User: The target is a permease from Edwardsiella: MMTREERAMSRYDQGKQVFDYYTQQSKHHLSDEIGDVAPEIQRYIVEFVFGEIYARPGLSPGEKTLTAISALATLGSCEAELTANINNALNVAVAPKKILDTLIHLIPYAGLPRTLNAIRVAQRVFADRDITLPRPPASTRSHGAPDGE

Here is the starting antibody Fv, numbered sequentially along each chain: VH: DVQLQESGPSLVKPSQTLSLTCSVTGDSESIGQISWIRKFPGNRLEYMGYVFSKRNKYYNPSLKSRISITRDTSKNQYYLDLNSVTTEDTATYYCANPLRGYWGQGTLVTVSA VL: DIVLTQSPATLSVTPGNSVSLSCRASQSVVYFLHWYQQKSHESPRLLIKYATTLASGIPSRFSGSGSGTDFTLSINSVETEDFGMYFCQQLLVLPYTFGGGTKLEIK

The predicted pose of the binder on its target:
Amino acid sequence: MMTREERAMSRYDQGKQVFDYYTQQSKHHLSDEIGDVAPEIQRYIVEFVFGEIYARPGLSPGEKTLTAISALATLGSCEAELTANINNALNVAVAPKKILDTLIHLIPYAGLPRTLNAIRVAQRVFADRDITLPRPPASTRSHGAPDGE
Amino acid sequence: DVQLQESGPSLVKPSQTLSLTCSVTGDSESIGQISWIRKFPGNRLEYMGYVFSKRNKYYNPSLKSRISITRDTSKNQYYLDLNSVTTEDTATYYCANPLRGYWGQGTLVTVSA
Amino acid sequence: DIVLTQSPATLSVTPGNSVSLSCRASQSVVYFLHWYQQKSHESPRLLIKYATTLASGIPSRFSGSGSGTDFTLSINSVETEDFGMYFCQQLLVLPYTFGGGTKLEIK
């Protein structure tokens, strides 16, 4: 029978705890989708990405999620990963407006088309979570437009 | 700046359902998950669970099927239901977002016959 | 569940002196630990987030240190408004458990 010390948590178990902190049972778990067909990739994500990179001090969890969102939005064609990371940001209490402001900040660097695509991903994640942002009063022309059309 | 306020009965009889409301006021930056946490006599704190949306919620297994946490986004309100209470459920109940550090004032609920 | 053990249970101090409060986790929580202050008849107030980061509006005499299983809240030159209860909370593994608390009282 092994002692508690001989049963010290594996790299996978340690990484899984950090992974669960960010993903919080979110249905958009990329590692869950991959685990059935490529369990090694799931292990790399859990052990390395979350167990080592995300476990580093220095950046807050929110700062880490905004960094990942910025990189994925700039790369483009990463909708599944971007969805997962926007969900992670919300899970660690990054404000929805701050996520949008982060994406808008990317326009000079990623260009408008990639940024618009990323904003559409964010809008879908927000809708799934029943998040609505305050509407600026001046941007609601559809409410008063019909008479002059 | 977010403000959280619990409301509901201060006295509940055993075997009944404890129902509390958390009203949220302030800017949209506070809109996110709301947790329910209770503080027992003797200063022990227990994390009960959270809700973010219908599909994103968590209940402490210690409370299992007794607990339900829901929200009404149109009223900006969050609800705690705890079924089949006993005197051991006597506590001060808080709604909170502990990741952001926002806590309600707390409401004492006494369970007694 | 992760158990957080706070020590001492009560700490008596003369204002102006410095103190350290301990929180030890039954397993590593990396840096996912918050410190709270709770005065009588008040709600908890976040002091330190993620082990070392001072929360907004909190005086710099408060600081947090540690990682893994051993965490410390330090108060440099305790002021009379600092007396009350102090709790740690881990935020790595649901349920997000709390320590039993340390009461800081005037000596």
């Amino acid at each position: 029978m092994m002692t508690r010390e001989e049963r010290a948590m594996s790299r996978y178990d340690q990484g899984k705890q950090v992974f669960d902190y960010y993903t919080q049972q979110s249905k958009h778990h990329l590692s869950d989708e991959i685990g059935d067909v490529a369990p090694e990739i799931q292990r790399y994500i859990v052990e390395f990405v979350f167990g080592e990179i995300y476990a580093r001090p220095g950046l807050s969890p929110g700062e880490k999620t905004l960094t990942a969102i910025s990189a994925l939005a700039t790369l483009g064609s990463c909708e599944a990963e971007l969805t997962a990371n926007i969900n992670n940001a919300l899970n660690v209490a990054v404000a929805p407006k701050k996520i949008l402001d982060t994406l808008i900040h990317l326009i000079p660097y990623a260009g408008l088309p990639r940024t618009l695509n990323a904003i559409r991903v964010a809008q879908r994640v927000f809708a799934d979570r029943d998040i609505t942002l305050p509407r600026p009063p001046a941007s609601t022309r559809s409410h008063g437009a019909p008479d002059g059309e | 700046d977010v403000q959280l306020q619990e409301s509901g009965p201060s006295l509940v009889k055993p075997s009944q359902t404890l129902s509390l409301t958390c009203s949220v006021t302030g800017d949209s930056e506070s809109i996110g998950q709301i947790s329910w946490i209770r503080k027992f006599p003797g200063n022990r704190l227990e994390y009960m669970g959270y809700v973010f949306s219908k599909r994103n919620k968590y209940y402490n297994p210690s409370l299992k099927s007794r607990i339900s946490i829901t929200r009404d986004t149109s009223k900006n309100q969050y609800y705690l239901d705890l079924n089949s209470v006993t005197t051991e459920d006597t506590a001060t109940y808080y709604c909170a977002n502990p990741l952001r550090g926002y806590w309600g004032q707390g409401t004492l609920v006494t369970v007694s016959a | 569940d992760i158990v957080l053990t706070q020590s001492p249970a009560t700490l008596s101090v003369t204002p102006g002196n410095s103190v350290s409060l301990s929180c030890r986790a039954s397993q590593s929580v990396v840096y996912f630990l918050h410190w709270y202050q709770q005065k009588s008849h008040e709600s908890p107030r976040l002091l330190i987030k993620y082990a070392t980061t001072l929360a907004s509006g909190i005086p710099s005499r408060f600081s947090g240190s540690g990682s893994g299983t051993d965490f410390t809240l330090s108060i440099n030159s305790v002021e009379t408004e600092d007396f009350g209860m102090y709790f740690c909370q881990q935020l790595l593994v649901l349920p997000y458990t709390f320590g039993g608390g340390t009461k800081l009282e005037i000596k």

Model: All structures and binding effects here are computed rather than measured.

User: Tell me if VH Q33→L compromises binding.

Model: Yes, predicted binding is severely compromised. In CDR-H1, the glutamine hydrogen-bonds to the backbone of target N91. A leucine side chain cannot do that, which may explain the drop, though the mutant has no reliable pose to inspect. The starting design remains the current lead.

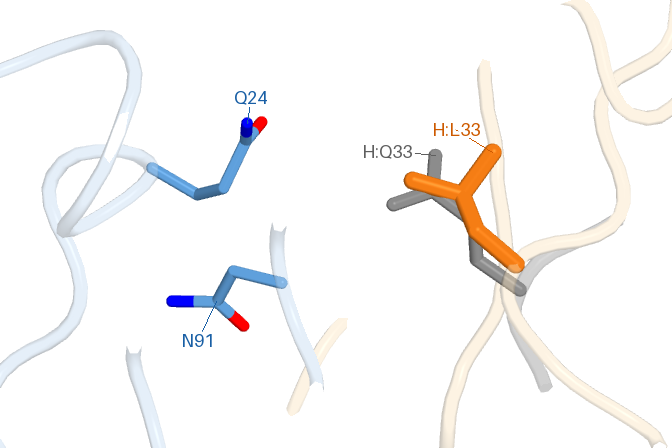
VH Q33→L is shown with target Q24 and N91, the old side chain in gray, the new one in orange and the target's residues in blue. Each close-up shows one of several predicted models, with close polar atoms joined by dashes; a bond that most other predictions lack is treated as absent in the text.

User: Assume VL L92→T is introduced. Is binding predicted to drop?

Model: Yes, it's predicted to drop sharply. This CDR-L3 leucine rests against target Q17, V18 and Y21, along a helix. Threonine is shorter and more polar, so it probably covers that surface poorly, but its placement is uncertain. The leucine stays.

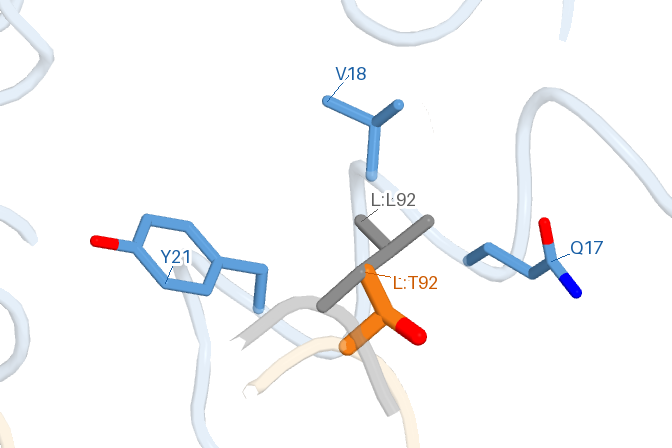
VL L92→T is shown with target Q17, V18 and Y21.

User: True or false: compared with the current lead, VH Y50→L changes binding very little.

Model: True, according to the prediction. The CDR-H2 tyrosine hydrogen-bonds to target Q24, while leucine finds no lasting partner. Meanwhile, VH F52 trades target L90 and I131 for N91, and VH T73 meets target D130. The hydrogen bond seems dispensable, or offset by these changes. The current lead is unchanged.

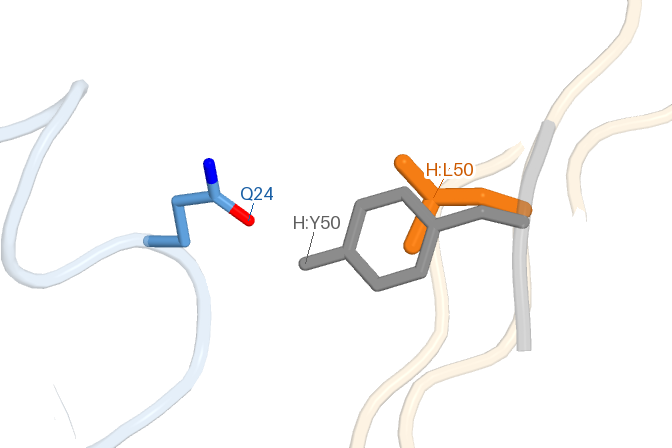
VH Y50→L is shown with target Q24.

User: Does VL Y31→W/F32→V/L92→S reduce affinity for the target?

Model: Yes, predicted affinity decreases greatly. In CDR-L1, Y31 lies against target A55, R56, P57 and P61 and hydrogen-bonds to K64 and the Y54 backbone. VL F32 and L92 both touch target Y21. Tryptophan lacks the tyrosine hydroxyl, and valine and serine offer less nonpolar surface. Any of these could hurt, but the design yields no dependable pose, and it is set aside.

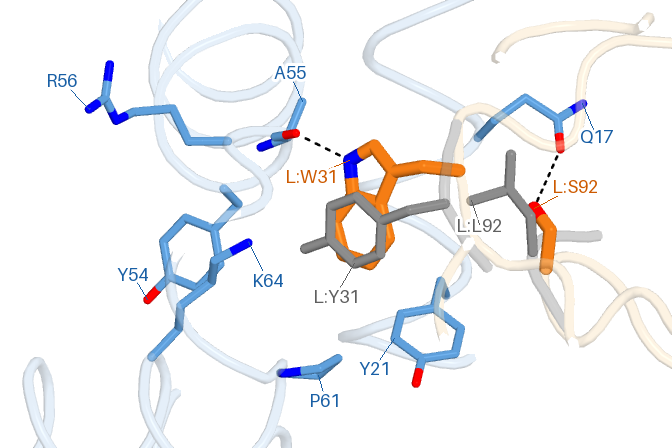
VL Y31→W/L92→S is shown with target Q17, Y21, Y54, A55, R56, P61 and K64.

User: Is binding impaired by VH E29→L?

Model: No, it's predicted to be preserved. The CDR-H1 glutamate only grazes target A95, whereas leucine settles against target L133 and P134. That nonpolar contact brings no clear benefit, so the mutation is not carried forward.

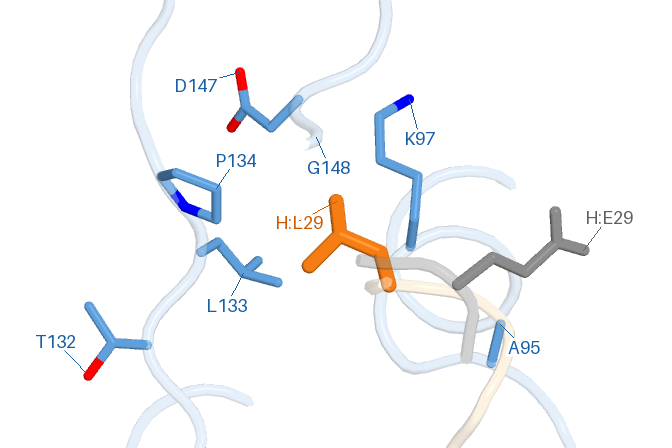
VH E29→L is shown with target residues including A95, L133 and P134.

User: Tell me if VH Q33→L/S53→D compromises binding.

Model: It doesn't; it's predicted to strengthen it, and this design becomes the current lead. In CDR-H2, S53 simply touches target R129, while the negatively charged aspartate forms a salt bridge with it and contacts target I131. The pose shifts: VH L33 sits against target A93, VH K54 reaches target R129 and D130, and VH L99 leaves target V92 and A93. Since Q33→L alone does badly, the aspartate appears to compensate, perhaps by favoring a pose that accommodates leucine.

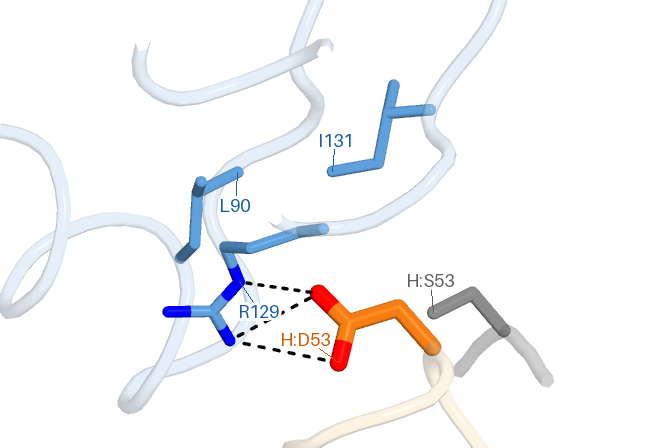
VH S53→D is shown with target L90, R129 and I131, the old binder laid onto the new pose.

User: Assume VL L92→Y is introduced. Is binding predicted to drop?

Model: Yes, it's predicted to fall steeply. In the current lead, the leucine contacts target Q17 and Y21; with tyrosine, the complex cannot be placed reliably. Both the smaller threonine and this bulky ring fare poorly, suggesting a need for a nonpolar side chain of about leucine's size. Leucine is retained.

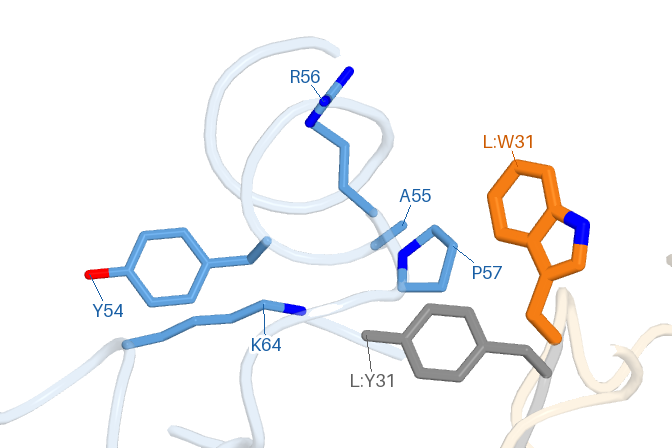
VL Y31→W is shown with target Y54, A55, R56, P57 and K64.

User: And taking a step back, to the design that comes just before that one: how does VH F52→W with VL Y31→W compare with the same current lead?

Model: Predicted binding deteriorates badly. VH F52, in CDR-H2, nestles against target L90 and A93. VL Y31 covers target A55 to P57 and hydrogen-bonds to K64 and the Y54 and R56 backbones. The larger rings may not fit, but no trustworthy pose emerges and neither mutation can be singled out. Like VL L92→Y, the pair is dropped.

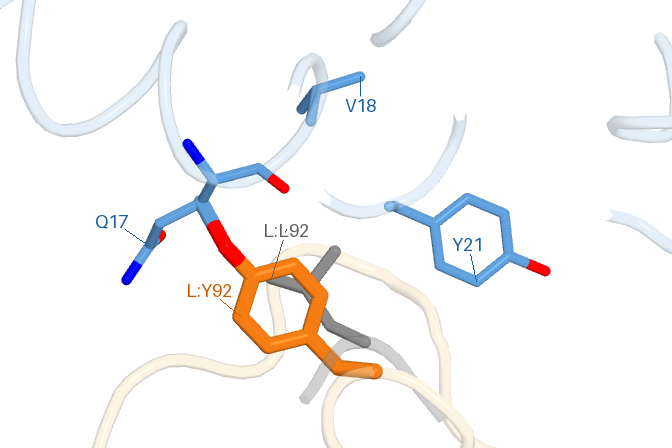
VL L92→Y is shown with target Q17, V18 and Y21.

User: Does VH F52→G/L99→F with VL F32→Y reduce affinity?

Model: Yes, computed affinity decreases. Glycine removes the ring that meets target L90 and A93, and VH N56 loses its packing against target N91. In CDR-H3, F99 engages target Y21 more fully than leucine does, while VL Y32 keeps target Y21 and adds P61 and a hydrogen bond to Y22. The losses plausibly outweigh these gains, and the current lead stands.

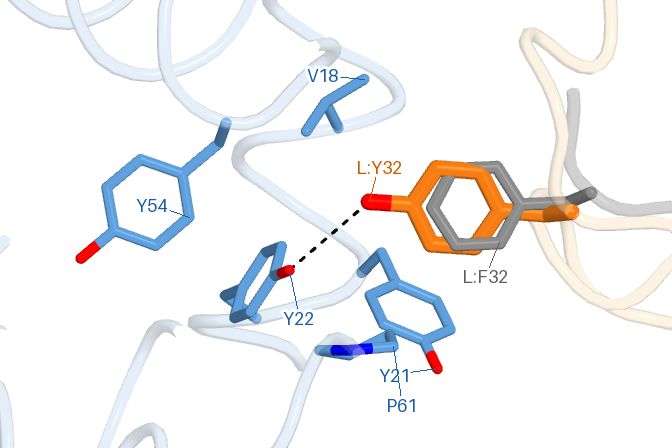
VL F32→Y is shown with target V18, Y21, Y22, Y54 and P61.

User: Is binding impaired by VL F32→H?

Model: Not at all; it's predicted to be enhanced. Both rings lie against target Y21. Histidine is smaller and more polar, but the contacts don't explain the gain. The mutation joins the current lead.

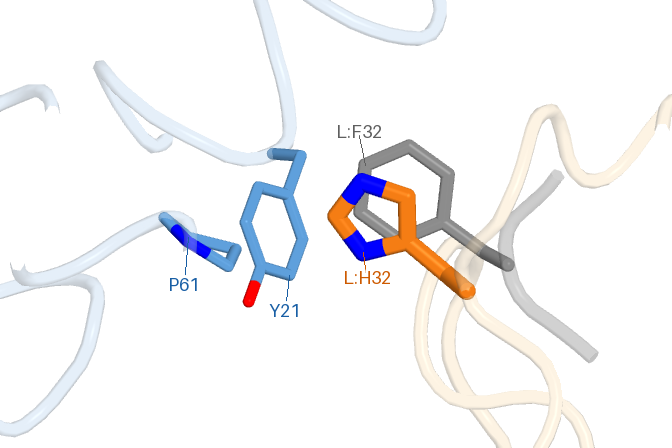
VL F32→H is shown with target Y21 and P61.

User: Tell me if VL Y50→Q/L91→S compromises binding.

Model: Yes, modelled binding is heavily compromised. The CDR-L2 tyrosine leans on target S60 and P61, whereas glutamine only brushes P61. VL position 91, in CDR-L3, hardly reaches target Y21 either way. Losing the ring against proline is a plausible cause, though it is not isolated. New contacts from VH Y50 to target Q24 and VL L92 to target V18 don't rescue the design, and it is dropped.

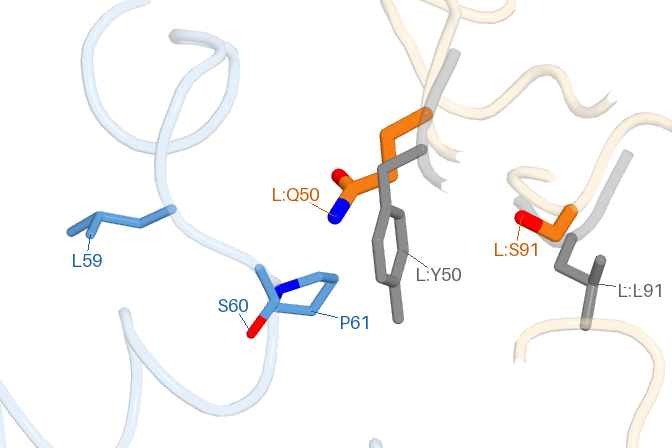
VL Y50→Q/L91→S is shown with target L59, S60 and P61.

User: Assume VH F52→Y/D53→N/K54→N is introduced. Is binding predicted to drop?

Model: Yes, a large drop is predicted. The salt bridges from VH D53 to target R129 and VH K54 to target D130 disappear, and VH N54 has no stable partner. In a shifted pose, VH Y52 hydrogen-bonds to the target backbone at L90, and VH N53 does so at D128 and R129. Neutral hydrogen bonds seem a poor substitute for paired charges here, although the tyrosine may also contribute. The current lead holds.

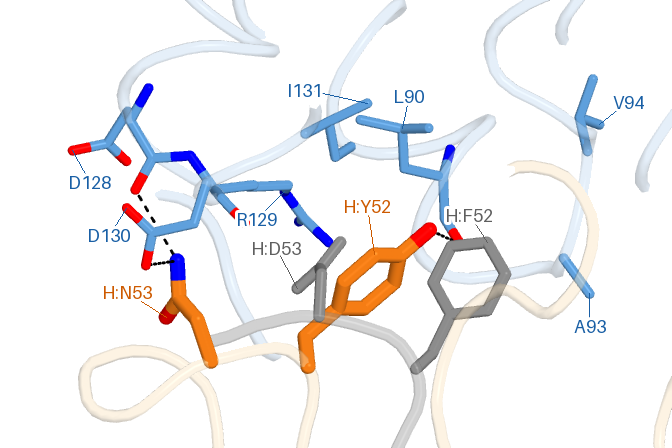
VH F52→Y/D53→N is shown with target residues including L90, D128, R129 and D130.

User: True or false: VH E29→Y/K54→L with VL Y31→M changes binding very little.

Model: False; predicted binding deteriorates greatly. VH L54 still touches target R129 and D130 but loses the salt bridge and the hydrogen bond to the D128 backbone. VL M31 merely skims target A55 and P57, with no bond to K64. These losses probably outweigh what VH Y29 gains at target K98 and D101. None of the mutations is kept.

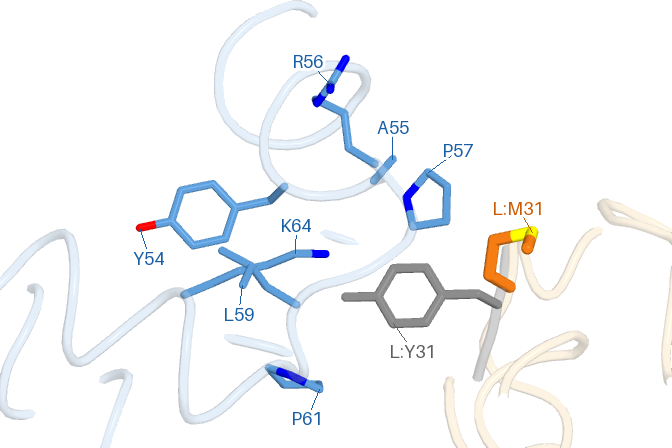
VL Y31→M is shown with target residues including A55, R56, P57 and K64.

User: Does VH L33→A/F52→Y with VL S28→D reduce affinity?

Model: Yes, affinity is expected to decrease sharply. VH L33 and F52 share the nonpolar patch around target A93; alanine shortens one, and tyrosine adds a polar hydroxyl to the other. VL S28, in CDR-L1, makes only glancing contact with target Q17. The new pose is too uncertain to settle the cause, and the current lead stays.

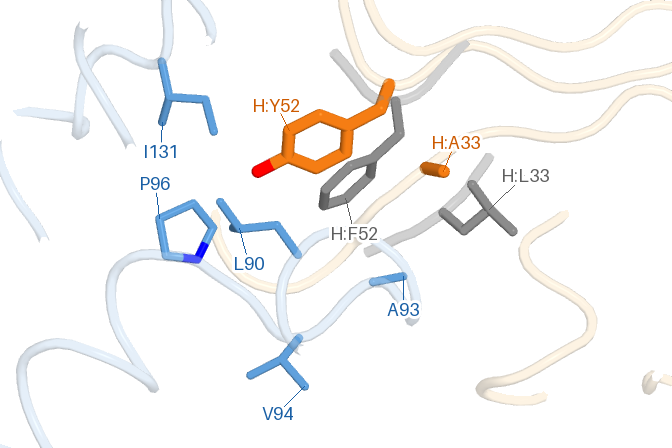
VH L33→A/F52→Y is shown with target L90, A93, V94, P96 and I131, the variant laid onto the earlier design's pose.

User: Is binding impaired by VH S30→I/I31→N with VL L91→D?

Model: Not at all; predicted binding is enhanced, making this the current lead. Neither CDR-H1 position holds a steady target contact before or after, VL position 91 still scarcely meets target Y21, and VH E29 loses its contact with target K97. The contacts leave this gain unexplained.

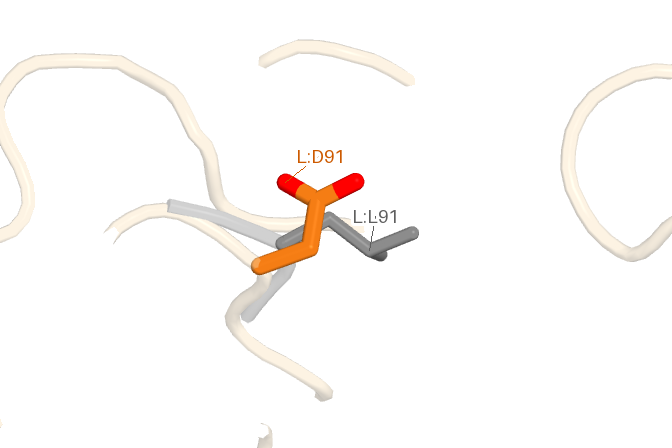
VL L91→D is shown, with no target residue close enough to be drawn.

User: Which design is best overall?

Model: That latest one, which is predicted to bind far better than the start, with a confidently modelled interface. It carries VH S30→I/I31→N/Q33→L/S53→D and VL F32→H/L91→D: VH: DVQLQESGPSLVKPSQTLSLTCSVTGDSEINGLISWIRKFPGNRLEYMGYVFDKRNKYYNPSLKSRISITRDTSKNQYYLDLNSVTTEDTATYYCANPLRGYWGQGTLVTVSA VL: DIVLTQSPATLSVTPGNSVSLSCRASQSVVYHLHWYQQKSHESPRLLIKYATTLASGIPSRFSGSGSGTDFTLSINSVETEDFGMYFCQQDLVLPYTFGGGTKLEIK

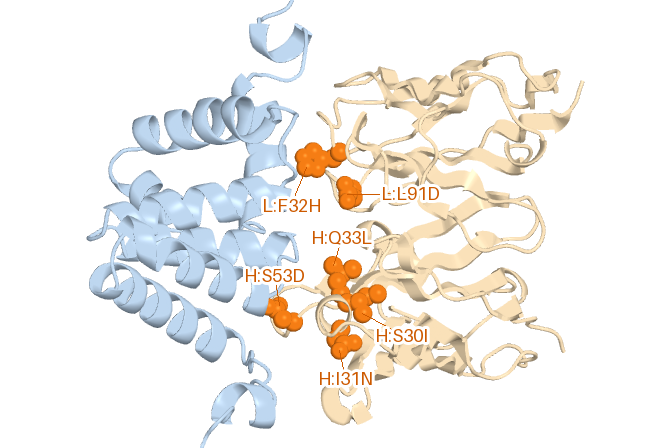
The whole final complex is shown with the target in pale blue, the binder in pale orange and the side chains that differ from the start as orange spheres.

User: What does this target want from a binder?

Model: The predictions favor complementary charges in CDR-H2, with VH D53 facing target R129 and VH K54 facing target D130. Beside them, nonpolar VH F52 and L33 cover the patch formed by target L90 and A93, though that leucine does well only alongside VH D53. VH R55 and N56 add hydrogen bonds.

On VL, they favor tyrosine at 31 against target A55 to P57 and K64, tyrosine at 50 against target S60 and P61, and histidine at 32 and leucine at 92 against target Y21.

They argue against shrinking or enlarging VL L92. Designs that neutralize the CDR-H2 charges or replace VH F52, VL Y31 or VL Y50 also do poorly, although that evidence comes from combined mutations. Extra contacts alone, as at VH position 29, promise no predicted gain.